# Reshaping a minibinder against PhoB

The target is the phosphate regulon transcriptional regulatory protein PhoB from Roseobacteraceae.

Target sequence: MYRILHVEDDDDIREICRISFDFAGLTDVVQCHDAFSALEVCDDHEPDLLLLDQMMPGMNGMELLAELRKKPAYQDVPAVFFSALSQESERDEMMRSGAIDIISKPFDPMTLGEKIWKFFET

Starting binder: SLESIIRLANFLSERFVPSEIREEVEELIEELEKAEEDEISEEEIKRLVEKLSEIFIALEVLRYEKRKNQ

Backbone model:
């Protein structure tokens, strides 16, 4: 079973994603409401994929990824950002930070699981 | 699963859906509940799922615009 660490500060979006994961059969998911909560639990969890919202108060998604990458267990975990991008330069910056893809907001909750499964296919 | 779809529809209904689309969401929930009982076709389930997805995306856009303007 693939393990996911999901970080999203909006309570409604976080619950919608939980439902979407369940719909797709992605059942081993840890969800955190901000970057600091994620850093508190990350040592107890060995995720196969990081799903990080970019726009979060306090510490944003790119900053969180940089902190996680300091930990040996997280050096090679693929990361995907959720972002409401409007410009290519913002996309380029997130990709240079080490993400393997970006999911645009708004997203379709019924197809999110298929997109996530594709990240696990080799 | 159909259960997950019904949970999403109920969640949208509980989140104070704007009056413009509230009736549409309630009708969708009714159809999904009947589908759970009556074992309707996969095509009908797909139609209901697509309708729910459209509503959710519209709500996300509205919520995003409100957050941006605060």
């Amino acid at each position: 079973m693939y393990r996911i660490l999901h970080v999203e500060d909006d309570d409604d979006i976080r619950e919608i994603c939980r439902i979407s994961f369940d719909f797709a059969g992605l059942t081993d998911v840890v969800q955190c409401h901000d970057a600091f909560s994620a850093l508190e639990v990350c040592d107890d969890h060995e995720p196969d994929l990081l799903l990080l919202d970019q726009m979060m108060p306090g510490m944003n998604g790119m900053e969180l990824l940089a902190e996680l990458r300091k930990k040996p267990a997280y050096q090679d975990v693929p990361a995907v950002f959720f972002s409401a991008l409007s410009q290519e330069s913002e996309r380029d910056e997130m990709m240079r930070s080490g993400a393997i893809d970006i999911i645009s907001k708004p997203f379709d909750p019924m197809t999110l699981g298929e997109k996530i499964w594709k990240f696990f296919e080799t | 699963s159909l259960e997950s779809i019904i949970r999403l529809a109920n969640f949208l209904s509980e989140r104070f859906v704007p009056s413009e689309i509230r009736e549409e969401v309630e009708e969708l929930i009714e159809e999904l509940e009947k589908a759970e009982e009556d074992e309707i076709s996969e095509e009908e389930i797909k139609r209901l799922v697509e309708k729910l997805s459209e509503i959710f995306i519209a709500l996300e856009v509205l919520r995003y615009e409100k957050r941006k303007n605060q």

Every structure and binding effect here is computed, not measured.

## The binder's first and third helices

Trial 1. In the starting binder, our reference, Phe11 lies against target Asp12, Glu15, Ile16 and Ile19, Arg15 forms a salt bridge with target Asp12, and Phe56 touches target Ile16, Phe107 and Pro109. Are p.Phe11Met, p.Arg15Gln and p.Phe56Trp together neutral for binding?

Prediction: No, they are detrimental. No reliable complex emerges, so the lost charge pair and altered packing are only suspects.

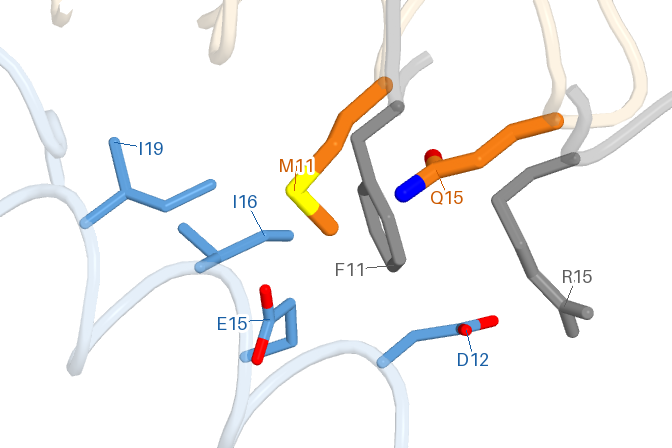
Binder changes p.Phe11Met and p.Arg15Gln beside target Asp12, Glu15, Ile16 and Ile19, with old side chains gray, new ones orange and target residues blue. Throughout, dashed lines are the polar contacts of just the one model drawn; a bond that most other predictions lack is treated as absent in the text.

Trial 2. Binder Ser1 grazes target Phe23, and Ile5 rests on it. How do p.Ser1Glu and p.Ile5Asn alter the interaction?

Prediction: They leave it about the same, so the reference stays. Glu1 finds no lasting partner, while Asn5 meets target Met110. Binder Arg7 moves onto target Phe23, perhaps compensating for Ile5.

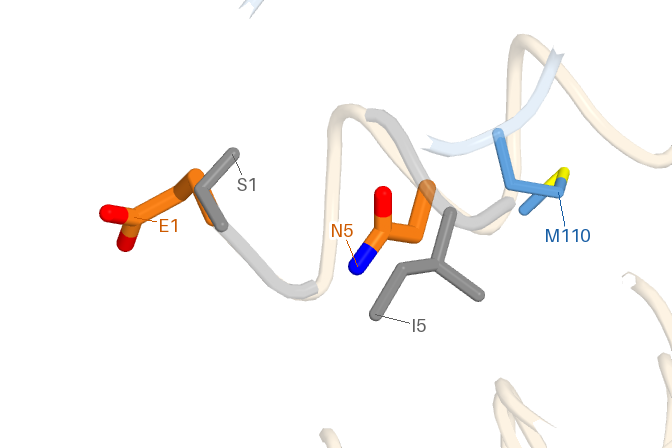
p.Ile5Asn and p.Ser1Glu with target Met110, the old binder overlaid on the new pose.

Trial 3. Binder Leu8 touches target Ile16, Ile19 and Pro109, while Arg63 pairs with target Asp10 and Asp12. Are p.Leu8Met and p.Arg63Ser affinity-enhancing, affinity-reducing or affinity-neutral?

Prediction: Affinity-neutral, and neither is kept. Met8 reaches target Ile19, Ser20 and Met110, plausibly a fair hydrophobic substitute. Ser63 only brushes target Asp10, suggesting that the arginine's salt bridges are dispensable.

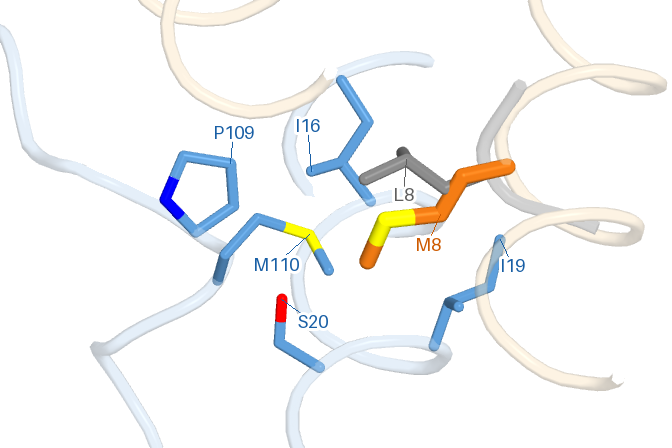
p.Leu8Met among target Ile16, Ile19, Ser20, Pro109 and Met110.

Trial 4. Binder Ile5 touches target Phe23, Phe56 sits against target Ile16, Phe107 and Pro109, and Val61 meets target Pro106. With p.Ile5Met, p.Phe56Trp and p.Val61Ile, is binding tightened or loosened?

Prediction: Loosened, with no convincing pose. Trp56 appears in both setbacks so far and may be too bulky, though it is never tested alone.

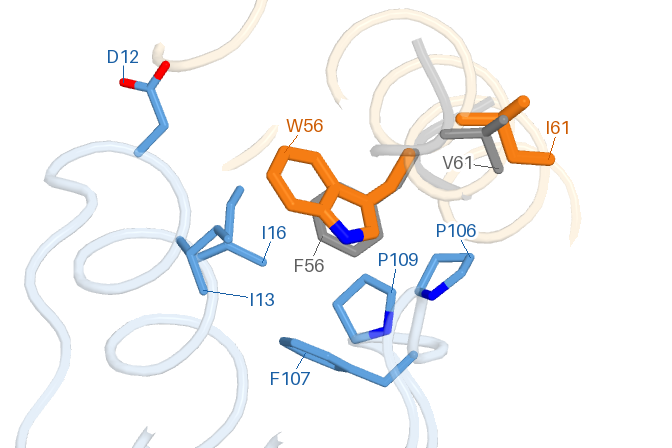
p.Phe56Trp and p.Val61Ile near target Ile16, Pro106, Phe107 and Pro109.

Trial 5. Binder Arg15, Arg63 and Arg67 form salt bridges to the target's acidic patch, Asp10 and Asp12. Would p.Arg15Lys, p.Arg63Trp and p.Arg67Gln improve on the reference?

Prediction: No, they are roughly equal, and the reference stands. Lys15 and Gln67 merely skim target Glu15 and Asp10, respectively, while Trp63 leans on target Ile13. New packing may offset the lost bridges, or these exposed charge pairs may contribute little.

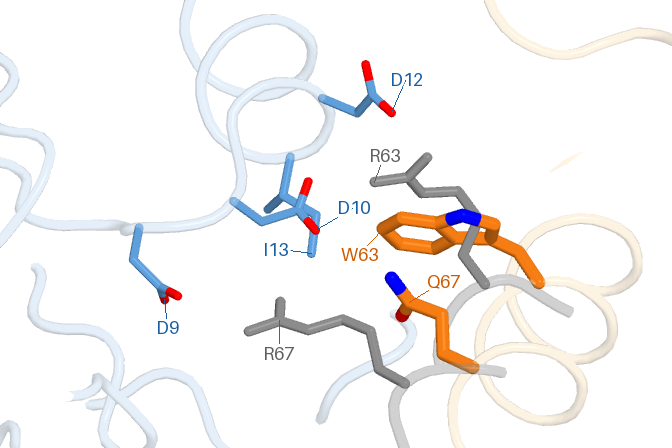
p.Arg63Trp and p.Arg67Gln facing target Asp9, Asp10, Asp12 and Ile13.

## Around binder Leu8 and Phe56

Trial 6. Binder Ser4 touches target Phe23, and Leu8 lies on target Ile16, Ile19 and Pro109. With p.Ser4Gly and p.Leu8Gln, would the binder lose grip?

Prediction: Yes, its grip would loosen, and its placement becomes uncertain. Glutamine probably suits this oily surface poorly, and glycine may weaken the helix.

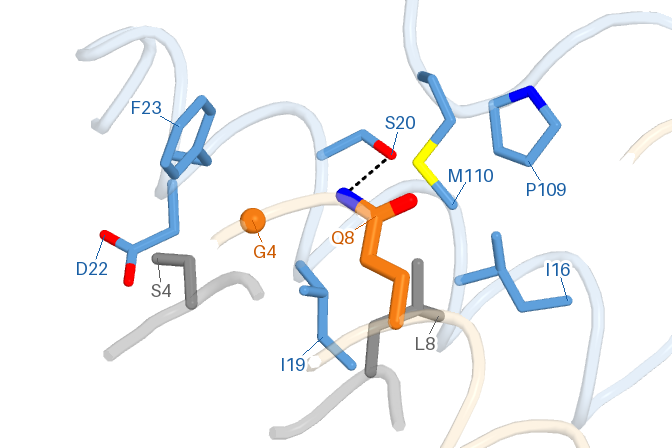
p.Leu8Gln and p.Ser4Gly near target Ile16, Ile19, Phe23 and Pro109.

Trial 7. Binder Ser4 meets target Phe23, Phe56 covers target Ile16, Phe107 and Pro109, and Tyr64 touches target Ala84. Is combining p.Ser4Asp, p.Phe56Asn and p.Tyr64Pro neutral?

Prediction: No, it is detrimental, leaving no trustworthy pose. Asparagine gives up a hydrophobic ring and proline tends to break helices, so either could be responsible.

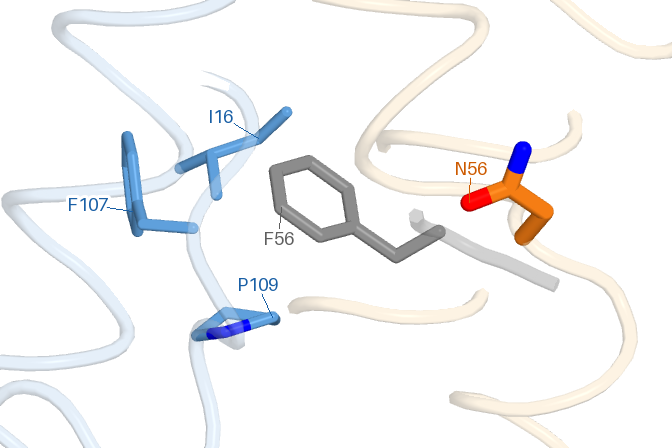
p.Phe56Asn with target Ile16, Phe107 and Pro109, the variant overlaid on the earlier pose.

Trial 8. One turn beyond binder Phe56, Glu60 touches target Pro106 and Phe107 and hydrogen-bonds to the latter's backbone. What do p.Phe56Ile and p.Glu60Trp do to the interaction?

Prediction: They diminish it, and the binder finds no clear seat. Tryptophan probably cannot reproduce that hydrogen bond, and isoleucine may cover less of the target than phenylalanine does.

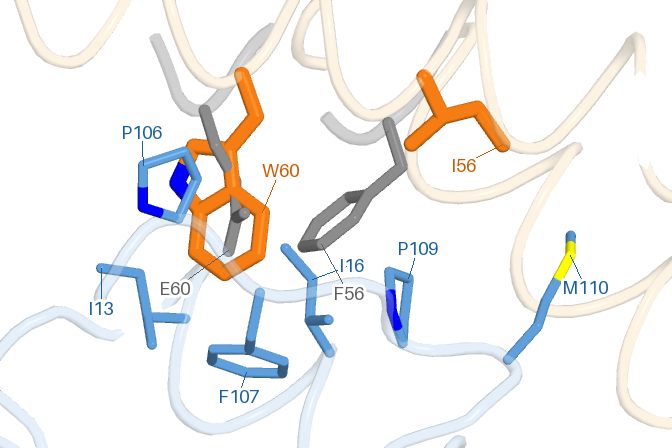
p.Glu60Trp and p.Phe56Ile near target Ile16, Pro106, Phe107 and Pro109.

Trial 9. Binder Ser1 hardly reaches target Phe23, whereas Leu8 nestles against target Ile16, Ile19 and Pro109. Do p.Ser1Val and p.Leu8Phe enhance affinity, reduce it or leave it alone?

Prediction: They reduce it, with no dependable pose. Since position 1 tolerates glutamate in trial 2, the rigid ring at position 8 is the likelier cause.

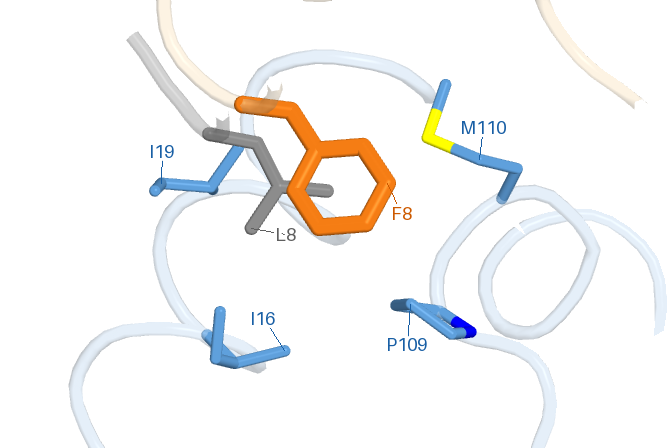
p.Leu8Phe among target Ile16, Ile19, Pro109 and Met110.

## The target's Phe107 loop and neighbouring helix

Trial 10. Binder Glu60 bonds to the backbone of target Phe107, and Arg63 pairs with target Asp10 and Asp12. Do p.Glu60Gln and p.Arg63Asn tighten or loosen binding?

Prediction: They tighten it, and this becomes the reference. Gln60 keeps the backbone bond, while Asn63 only grazes the aspartates. The binder shifts, bringing its Arg7, Leu8 and Phe11 onto target Phe23. A neutral amide may be easier to bury than glutamate, though the two changes cannot be separated.

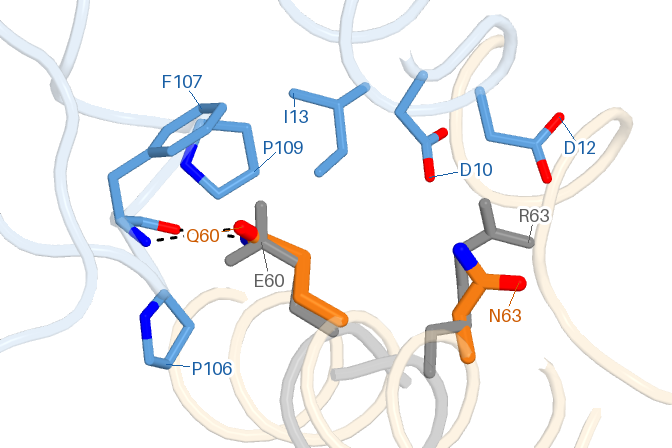
p.Glu60Gln and p.Arg63Asn with target Asp10, Asp12, Pro106 and Phe107.

Trial 11. Binder Ser4 now skims target Phe23, Phe16 lies on target Asp12, Glu15 and Ile16, and Gln60 holds the backbone of target Phe107. Do p.Ser4Lys, p.Phe16Met and p.Gln60Ala beat the reference?

Prediction: No, they are a large step backward, without a credible pose. Alanine's side chain cannot hydrogen-bond, a plausible cause, although the other changes may contribute.

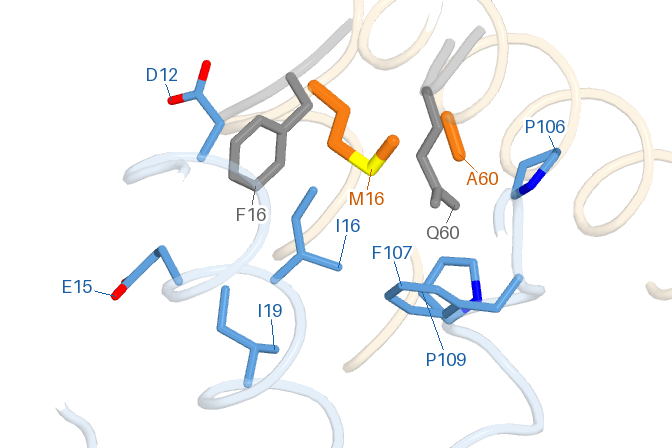
p.Gln60Ala and p.Phe16Met near target Asp12, Glu15, Ile16, Pro106 and Phe107.

Trial 12. Binder Arg7 touches target Phe23, Leu8 meets target Ile19, Phe23 and Met110, and Ser53 hydrogen-bonds to target Asp108. Would p.Arg7Lys, p.Leu8Glu and p.Ser53Leu cost the binder grip?

Prediction: Yes, and no firm pose remains. Placing a charge among hydrophobic residues and removing the serine hydroxyl could both hurt.

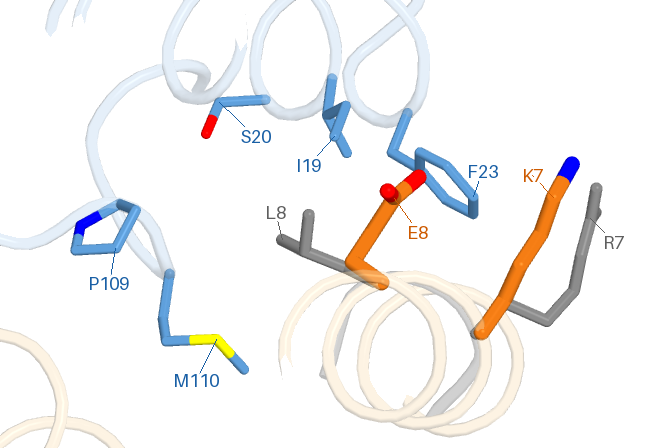
p.Leu8Glu and p.Arg7Lys near target Ile19, Phe23 and Met110, the variant overlaid on the earlier pose.

Trial 13. Binder Leu8 and Phe11 share target Ile19 and Phe23, while Phe16 covers target Asp12, Glu15 and Ile16. Are p.Leu8Val, p.Phe11Tyr and p.Phe16His neutral?

Prediction: No, they are detrimental. The pose shifts: Val8 retains only target Ile19, His16 has no steady partner, and binder Leu12 leaves target Ile16 and Pro109. Tyr11 gains a hydrogen bond to target Asp12, apparently too little to repay the lost packing.

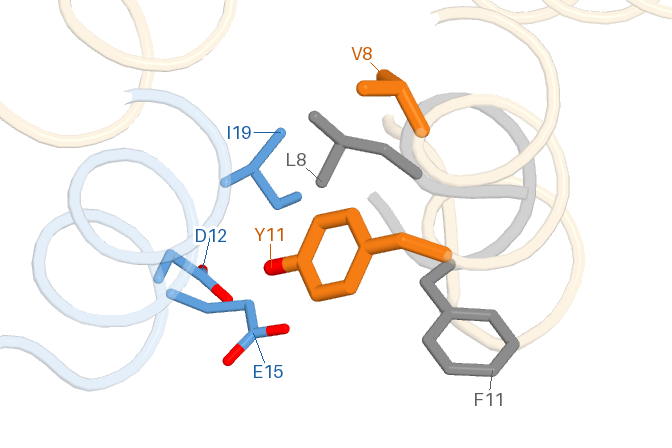
p.Leu8Val and p.Phe11Tyr with target Asp12, Glu15 and Ile19, the old binder overlaid on the new pose.

## Along the target's helix from Asp12 to Phe23

Trial 14. Binder Phe11 rests on target Ile19 and Phe23, and Asn63 barely reaches target Asp10 and Asp12. How do p.Phe11Lys and p.Asn63His affect the interaction?

Prediction: They greatly enhance it, giving a new reference. Lys11 keeps the same partners, presumably through its hydrocarbon stem. His63 hydrogen-bonds to target Asp10 and fits against target Asp12 and Ile13, while binder Tyr64 gains a hydrogen bond to target Lys105. The new contacts point to histidine, but lysine may also suit this acidic target.

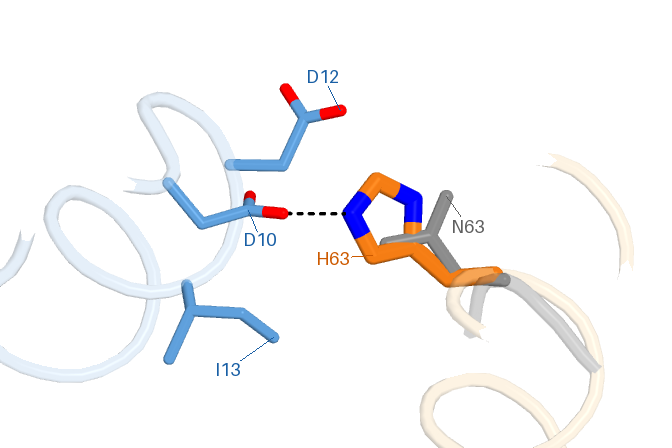
p.Asn63His facing target Asp10, Asp12 and Ile13.

Trial 15. Binder Ile5 brushes target Met110, Leu12 touches target Ile19 and Pro109, and Glu39 sits in a loop with no steady target contact. Are p.Ile5Thr, p.Leu12Ile and p.Glu39Asn enhancing, reducing or neutral for affinity?

Prediction: Affinity-enhancing, and all three are carried forward. Thr5 still brushes target Met110, Ile12 keeps only target Pro109, and Asn39 stays out of contact. The contacts do not explain the gain.

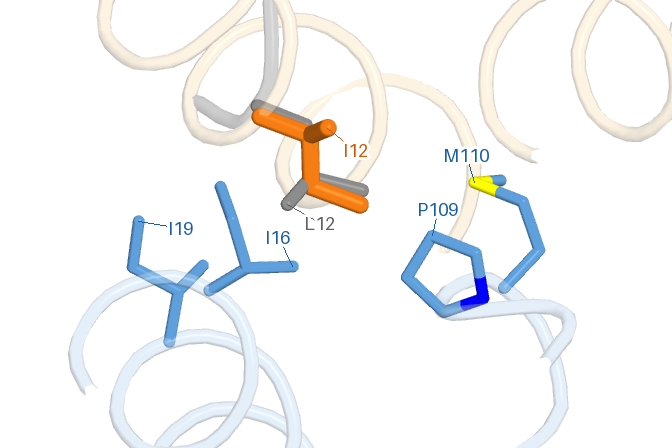
p.Leu12Ile near target Ile16, Ile19, Pro109 and Met110.

Trial 16. Binder Leu8 touches target Ile19, Phe23 and Met110, Lys11 lies on target Ile19, and His63 bonds to target Asp10. With p.Leu8Phe, p.Lys11Pro and p.His63Phe, is binding tightened or loosened?

Prediction: Loosened, by a wide margin. Phe8 adds target Ser20 and Pro109 to its partners, and Pro11 keeps target Ile19, but Phe63 loses the hydrogen bond and settles on target Asp12 and Ile16. That loss and a proline inside the helix may outweigh any extra packing.

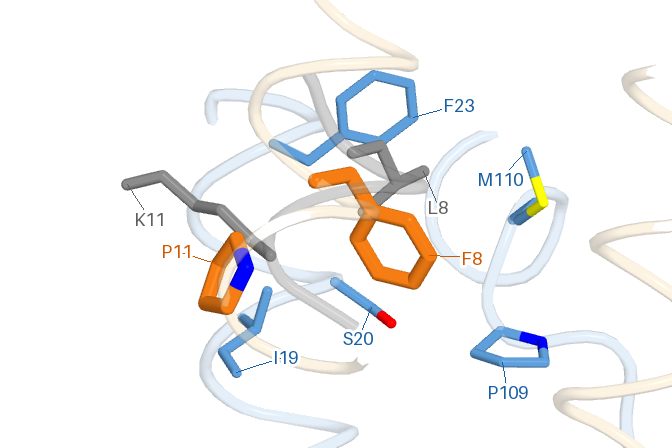
p.Leu8Phe and p.Lys11Pro near target Ile19, Ser20, Phe23, Pro109 and Met110.

Trial 17. Binder Arg15 pairs with target Asp12 and touches target Glu15 and Ile19, Phe16 meets target Ile16, and Tyr64 rests on target Ile13 and Lys105. Would p.Arg15Val, p.Phe16Leu and p.Tyr64Arg improve on the reference?

Prediction: Yes, and they are kept. Val15, Leu16, Ile12 and Gln60 of the binder all touch target Ile16, so closer packing there may explain the gain. It comes despite a lost salt bridge and Arg64 sitting near the like charge of target Lys105.

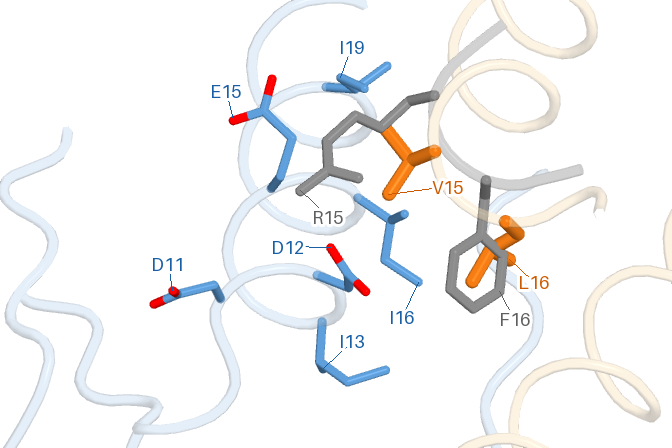
p.Arg15Val and p.Phe16Leu near target Asp12, Glu15, Ile16 and Ile19.

## What the target wants

The best design is that of trial 17, predicted to bind far better than the start and with a confidently modelled interface.

Its sequence: SLESTIRLANKISEVLVPSEIREEVEELIEELEKAEEDNISEEEIKRLVEKLSEIFIALQVLHREKRKNQ

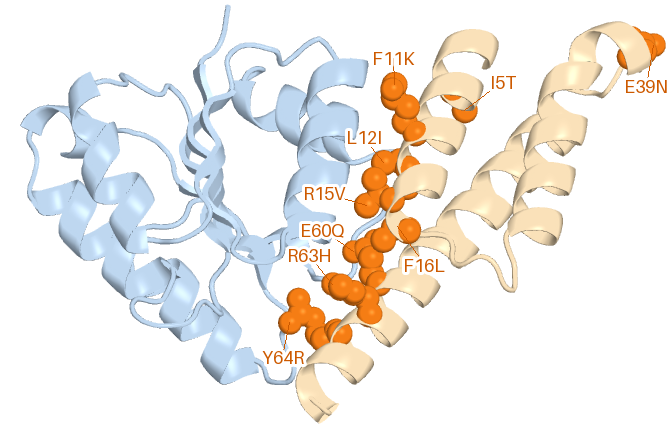
The final complex, with the target pale blue, the binder pale orange and side chains that differ from the start as orange spheres.

The predictions favor hydrophobic cover for the target's Ile16, Ile19, Phe23, Pro109 and Met110. On the binder's first helix, that means leucine or methionine at position 8, compact aliphatic residues at 12, 15 and 16, and a lysine stem at 11. On its third helix, Phe56 is worth keeping, as are Ile57 and Val61 against target Pro106.

They also favor well-placed hydrogen bonds: binder Ser53 to target Asp108, Gln60 to the backbone of target Phe107, and His63 to target Asp10. Salt bridges appear more negotiable, although binder Arg67 retains them with target Asp9 and Asp10.

Designs fare worse in prediction with polar, smaller or aromatic residues at binder position 8, replacements for Phe56, alanine or tryptophan at 60, or proline within a helix. Every trial combines changes, so each of these preferences remains an inference.